Student: The target is a bacterial 3'-5' exoribonuclease Rv2179c-like domain-containing protein: MKNIMLDIETLGSSSNAAIISIGAVYFDKQGLGREFYRNIDFDSSLLAGGTVCGETLKWWFQQNEYARSSLLTNQKPLRDVLIEFREFCAPDAKVWGNGVGFDNTILASAYKRLYMNTPWAFYNDRCYRTIKNLFSDIELERLGIHHNALDDAKSQANHLIAIANQYGVEL

The starting binder is a nanobody: QVQLQESGGGLVQAGGSLRLSCAASGSTSIINEMGWYRQAPGKQRELVAVIEVTLIIYADSVKGRFTISRDNAKNTVYLQMDSLRPEDTAVYYCNAVRYKYFEKSYWGQGTQVTVSS

Where do they meet?

Tutor: The binder's CDR3 loop reaches the target's acidic D7, E9 and E55, its aromatic W59, W60 and F102, and its basic R129. CDR2 lies against target G99 to G101, C127 and T130. Numbering runs sequentially along each chain, without an antibody scheme. All the structures and changes in binding here are predictions, not measurements.

Student: The first trial is E52D. Does it make a better binder than the starting design?

Tutor: Yes, a better one is predicted, and it becomes the incumbent. In CDR2, E52 rests against target G99 to G101 and hydrogen-bonds to the backbone of V100 and G101. The shorter aspartate keeps the G101 bond, and framework L47 now meets target L134. Binder N32 loses its bond to G101, while R98 and K100 lose theirs to target S13. The shorter acid may let the binder settle differently, but the contacts alone don't explain the gain.

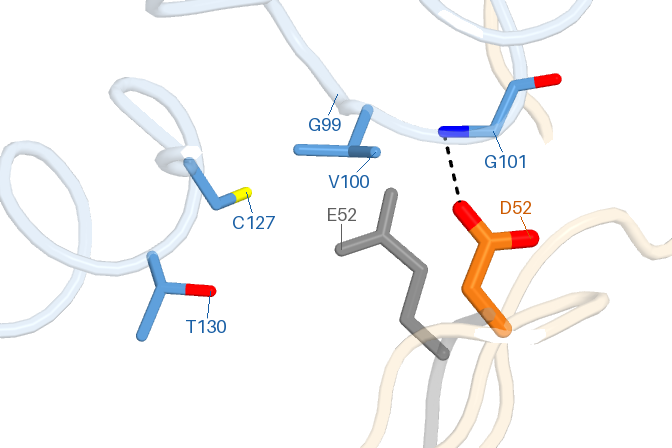
E52D near target G99, V100, G101, C127 and T130, with the old side chain gray, the new one orange and target residues blue. Throughout, dashed lines are the polar contacts of just the one model drawn; the discussion ignores those that don't recur across predictions.

Student: Is the effect of N32D on affinity positive, negative or null?

Tutor: Strongly negative, as predicted. In the incumbent, this CDR1 asparagine only grazes target S13, and the variant cannot be placed reliably. Extra negative charge may be unwelcome near an acidic site, though that is an inference.

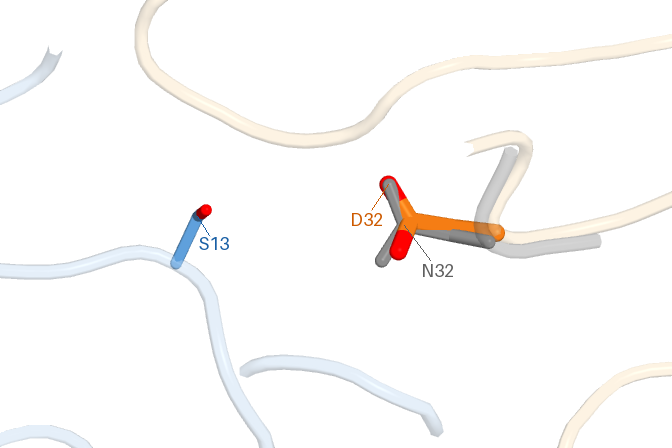
N32D beside target S13.

Student: Would you label E103S beneficial, detrimental or neutral?

Tutor: Detrimental, by a large computed margin. E103 in CDR3 forms a salt bridge with target R129, and with serine no dependable binding arrangement emerges. Serine has neither the charge nor the reach of glutamate, so losing that bridge is the likely cause.

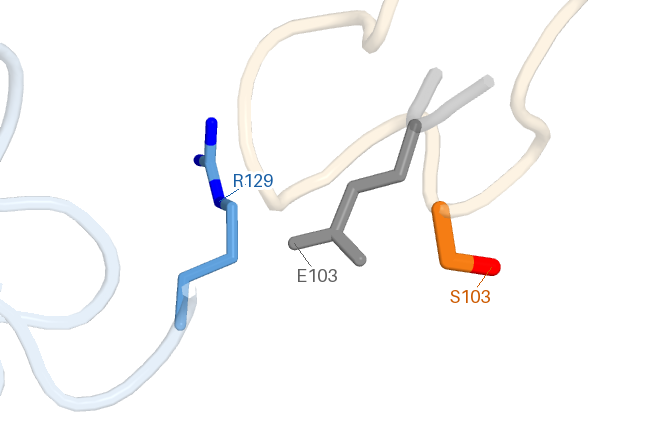
E103S beside target R129.

Student: Would Y101P be a gain or a loss?

Tutor: A large predicted loss. Y101 in CDR3 hydrogen-bonds to target E9 and the T10 backbone, nestles against T56, W59 and W60, and bonds to W59 through its own backbone. The proline variant has no trustworthy placement. Proline removes the aromatic ring, hydroxyl and backbone NH while constraining the loop, and any of these could matter.

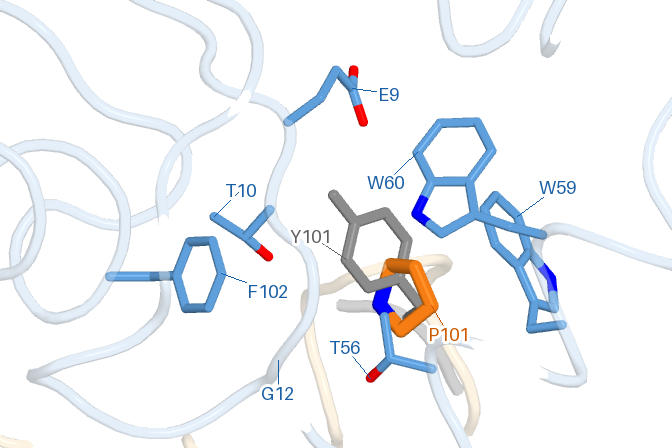
Y101P among target E9, T10, T56, W59 and W60.

Student: Does the nanobody bind better with Y101G?

Tutor: No, it is expected to bind far worse, and where it sits is uncertain. Glycine keeps the backbone NH but offers no side chain to the target's tryptophans or E9. That suggests the trouble goes beyond proline's rigidity.

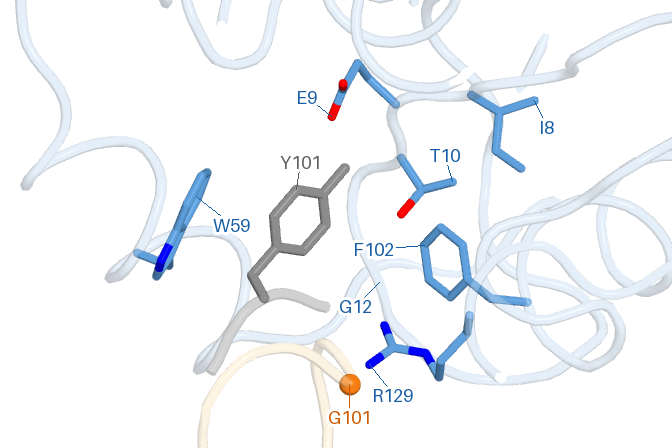
Y101G laid onto the earlier design's pose, near target I8, E9, T10 and W59.

Student: Does Y101S sacrifice binding strength?

Tutor: Yes, predicted strength falls sharply, again without a convincing fit. Serine has a hydroxyl, but presumably it cannot reach target E9 and T10 as tyrosine does, or cover W59 and W60. All three replacements point to a need for the large side chain.

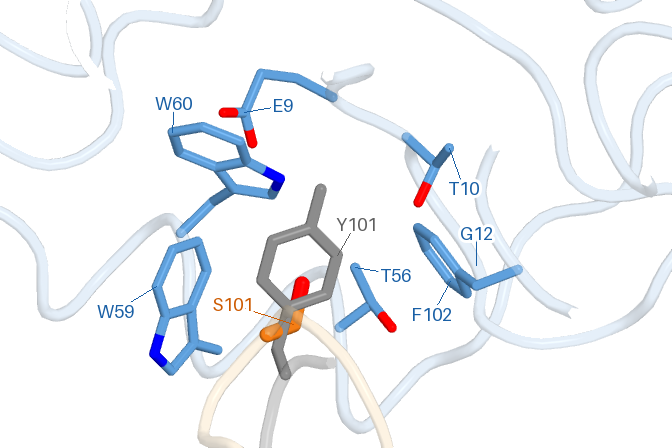
Y101S among target E9, T10, T56, W59 and W60.

Student: Is the V53A/I57T version a better binder than the incumbent?

Tutor: Yes, it is modelled as better, and both CDR2 swaps join E52D. V53 has no stable contact, whereas A53 brushes target G101 and T105. T57 leans on target T130 as isoleucine does, but is smaller and more polar. Binder V50 also gains contact with T130, and Y101 with target T10. Smaller side chains may allow closer seating, but neither swap can be credited alone.

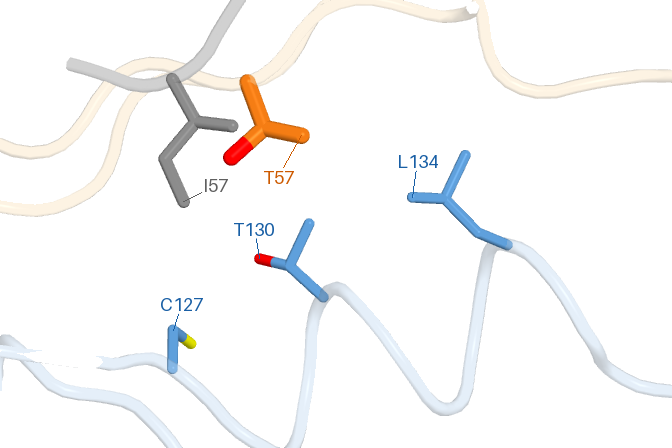
I57T near target C127, T130 and L134.

Student: Is the effect of T54G/F102H positive, negative or null?

Tutor: Positive in the prediction, so the pair is carried forward. Position 54 in CDR2 makes no lasting contact either way. The binder's F102, in CDR3, lies against target E55, W59 and Q62. Histidine gives up Q62, keeps the others and adds a hydrogen bond to the E55 backbone. A polar ring plausibly suits this spot, although glycine's flexibility could also contribute.

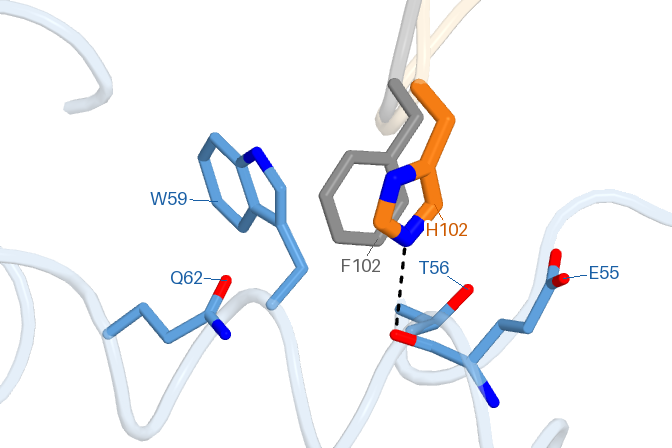
Binder F102H near target E55, T56, W59 and Q62.

Student: Which label fits Y99Q: beneficial, detrimental or neutral?

Tutor: Detrimental, with a large predicted drop. Y99 in CDR3 sits against target G99, G101, F102 and R129. Glutamine holds no steady contact, and the binder docks differently. A broad ring probably fills this surface in a way that a flexible amide cannot.

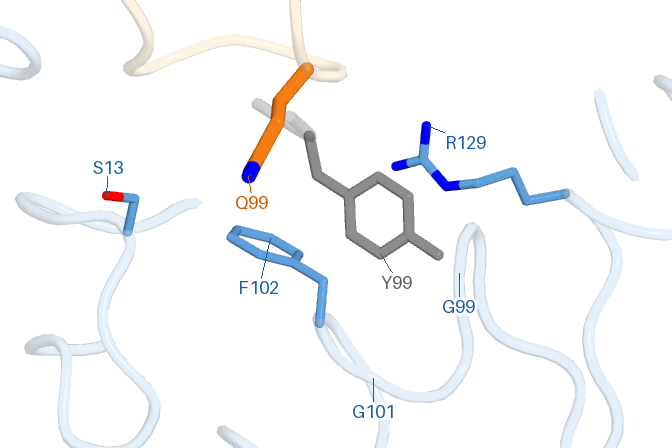
Y99Q with target S13, G99, G101, F102 and R129.

Student: Is Y99F/K100L a gain or a loss?

Tutor: A heavy loss in computed binding. The binder shifts, with F99 retaining target F102 and R129 but leaving the glycines. Next along CDR3, K100 forms salt bridges with target D7 and E9, bonds to the I8 backbone and touches F102; leucine keeps none of this. Removing a positive charge from an acidic pocket is a plausible cause, but the trial doesn't separate the swaps.

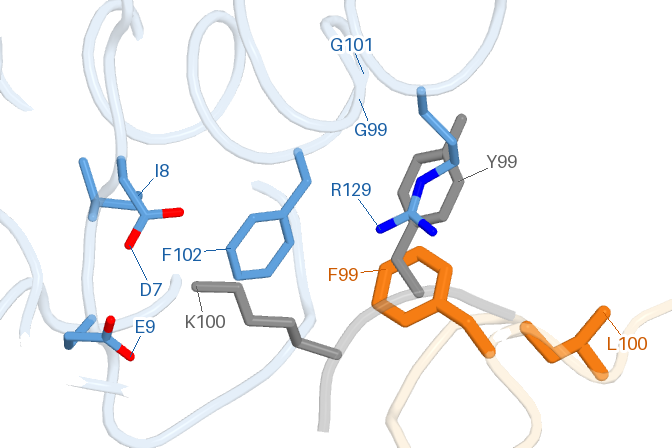
Y99F/K100L with target D7, I8, E9, G99, G101, F102 and R129.

Student: Does binding improve with V50I/Y99H?

Tutor: No, it is predicted to be far worse. The binder again sits differently. Position 50 in CDR2 trades its packing against target T130 for a glancing touch of H146, and H99 keeps only target F102 among tyrosine's partners. The smaller ring, the bulkier isoleucine or both could be responsible.

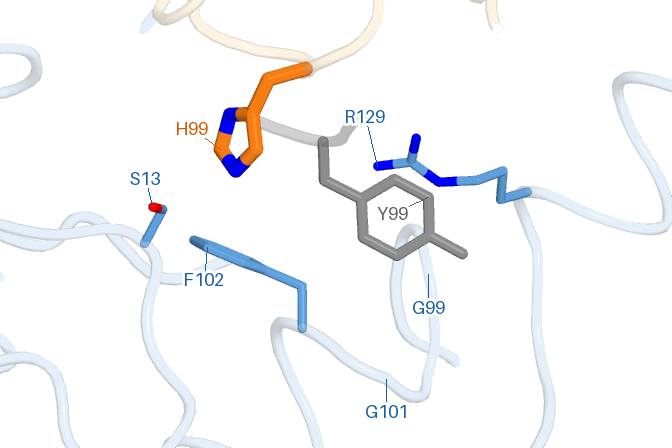
Y99H with target S13, G99, G101, F102 and R129.

Student: Does L55K cost binding strength?

Tutor: Yes, a great deal in the prediction. L55 in CDR2 rests on target V100 and R126, while the lysine variant finds no reliable position. Putting a positive charge beside a valine and an arginine probably spoils a nonpolar contact and adds repulsion.

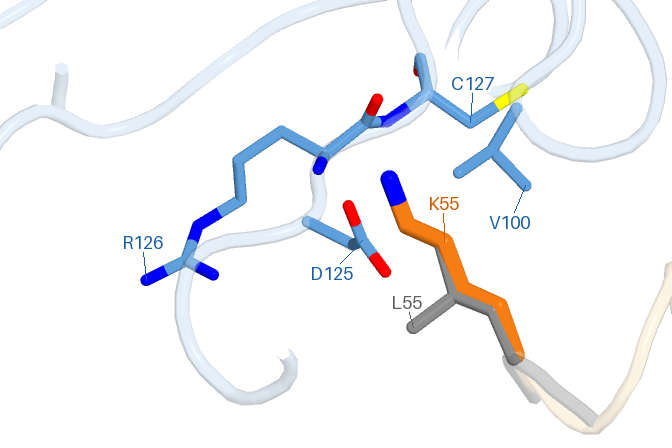
L55K laid onto the earlier design's pose, near target V100, D125, R126 and C127.

Student: Does D52N/E103K make a better binder than the incumbent?

Tutor: No, a far poorer one is predicted. D52 touches target V100 and bonds to the G101 backbone, while E103 pairs with target R129. In the rearranged complex, N52 bonds to target K132 and K103 lies on W59. Reversing the charge opposite R129 would fit the E103S result, but D52N may hurt too.

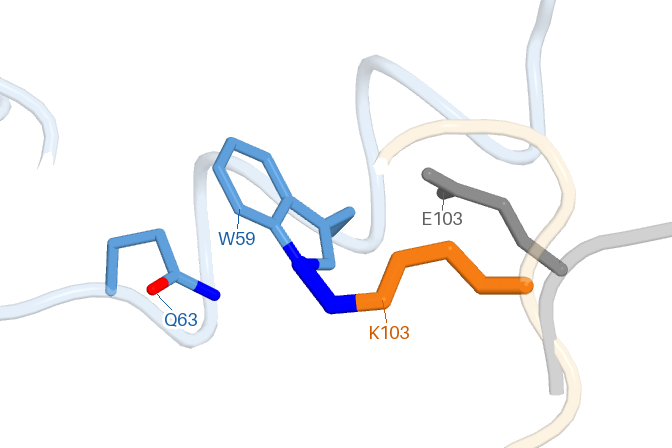
E103K near target W59 and Q63, with the old binder laid onto the new pose.

Student: Is the effect of E33Q/Y99F positive, negative or null?

Tutor: Negative for predicted affinity, so the incumbent stays. Position 33 in CDR1 skims target R129 and N133 as glutamate, and R129 and T130 as glutamine. F99 keeps all of tyrosine's packing partners. The missing hydroxyl might matter, but these contacts neither explain the loss nor assign it to one swap.

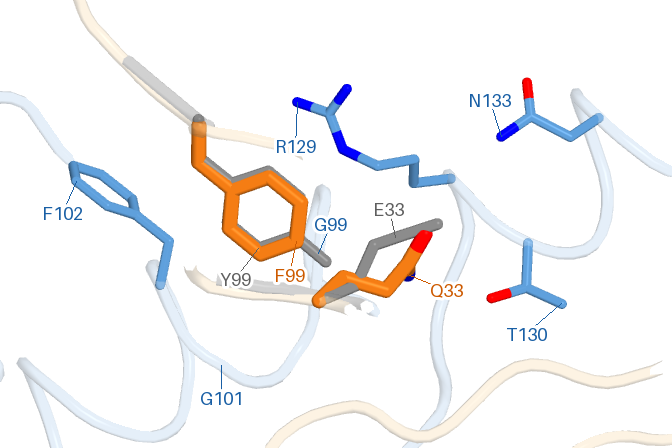
E33Q/Y99F with target G99, G101, F102, R129, T130 and N133.

Student: Is E33A beneficial, detrimental or neutral?

Tutor: Beneficial as computed, and it becomes the incumbent. Alanine gives up glutamate's faint contacts with target R129 and N133, while framework L47 gains contact with N133. Trimming a long polar side chain with no firm partner may let the surfaces approach more comfortably.

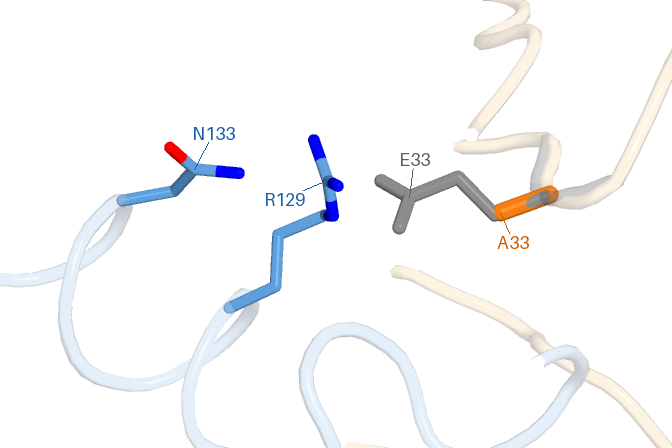
E33A near target R129 and N133.

Student: Which design is best overall?

Tutor: The one carrying E33A/E52D/V53A/T54G/I57T/F102H, which has a confidently modelled interface and is predicted to bind far better than the start: QVQLQESGGGLVQAGGSLRLSCAASGSTSIINAMGWYRQAPGKQRELVAVIDAGLITYADSVKGRFTISRDNAKNTVYLQMDSLRPEDTAVYYCNAVRYKYHEKSYWGQGTQVTVSS

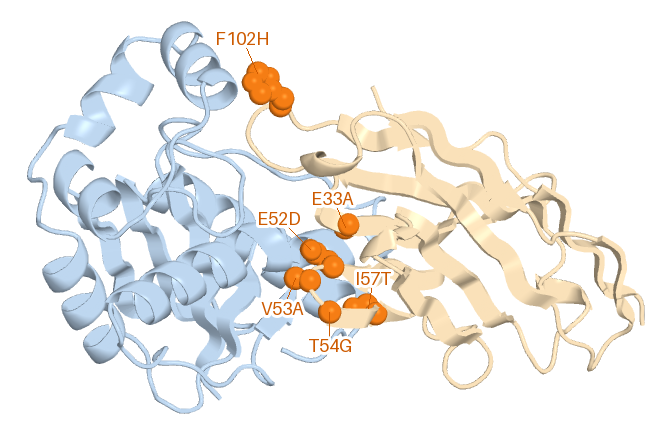
The whole final complex, with the target pale blue, the binder pale orange and side chains that differ from the start as orange spheres.

Student: What does this target want from a binder?

Tutor: The predictions favor a CDR3 that matches the target's charges and supplies rings. Binder R98 pairs with target E55, K100 with D7 and E9, and E103 with R129. Tyrosine at 99 covers target G99 and F102, and tyrosine at 101 links the target's tryptophans to E9 and T10. Histidine fits at binder 102, though it arrives alongside T54G.

Around that core, they favor a short acid at 52 against the target's V100 and G101 backbone, nonpolar leucine at 55 and alanine at 33. Binder V50 and T57 meet target T130, and L47 meets N133 and L134. Smaller residues at 53, 54 and 57 have support only from paired swaps.

They argue against removing the ring at 99 or 101, dropping the acid at 103, adding an acid at 32 or placing lysine at 55. Replacing K100 also looks risky, though that evidence comes from a pair.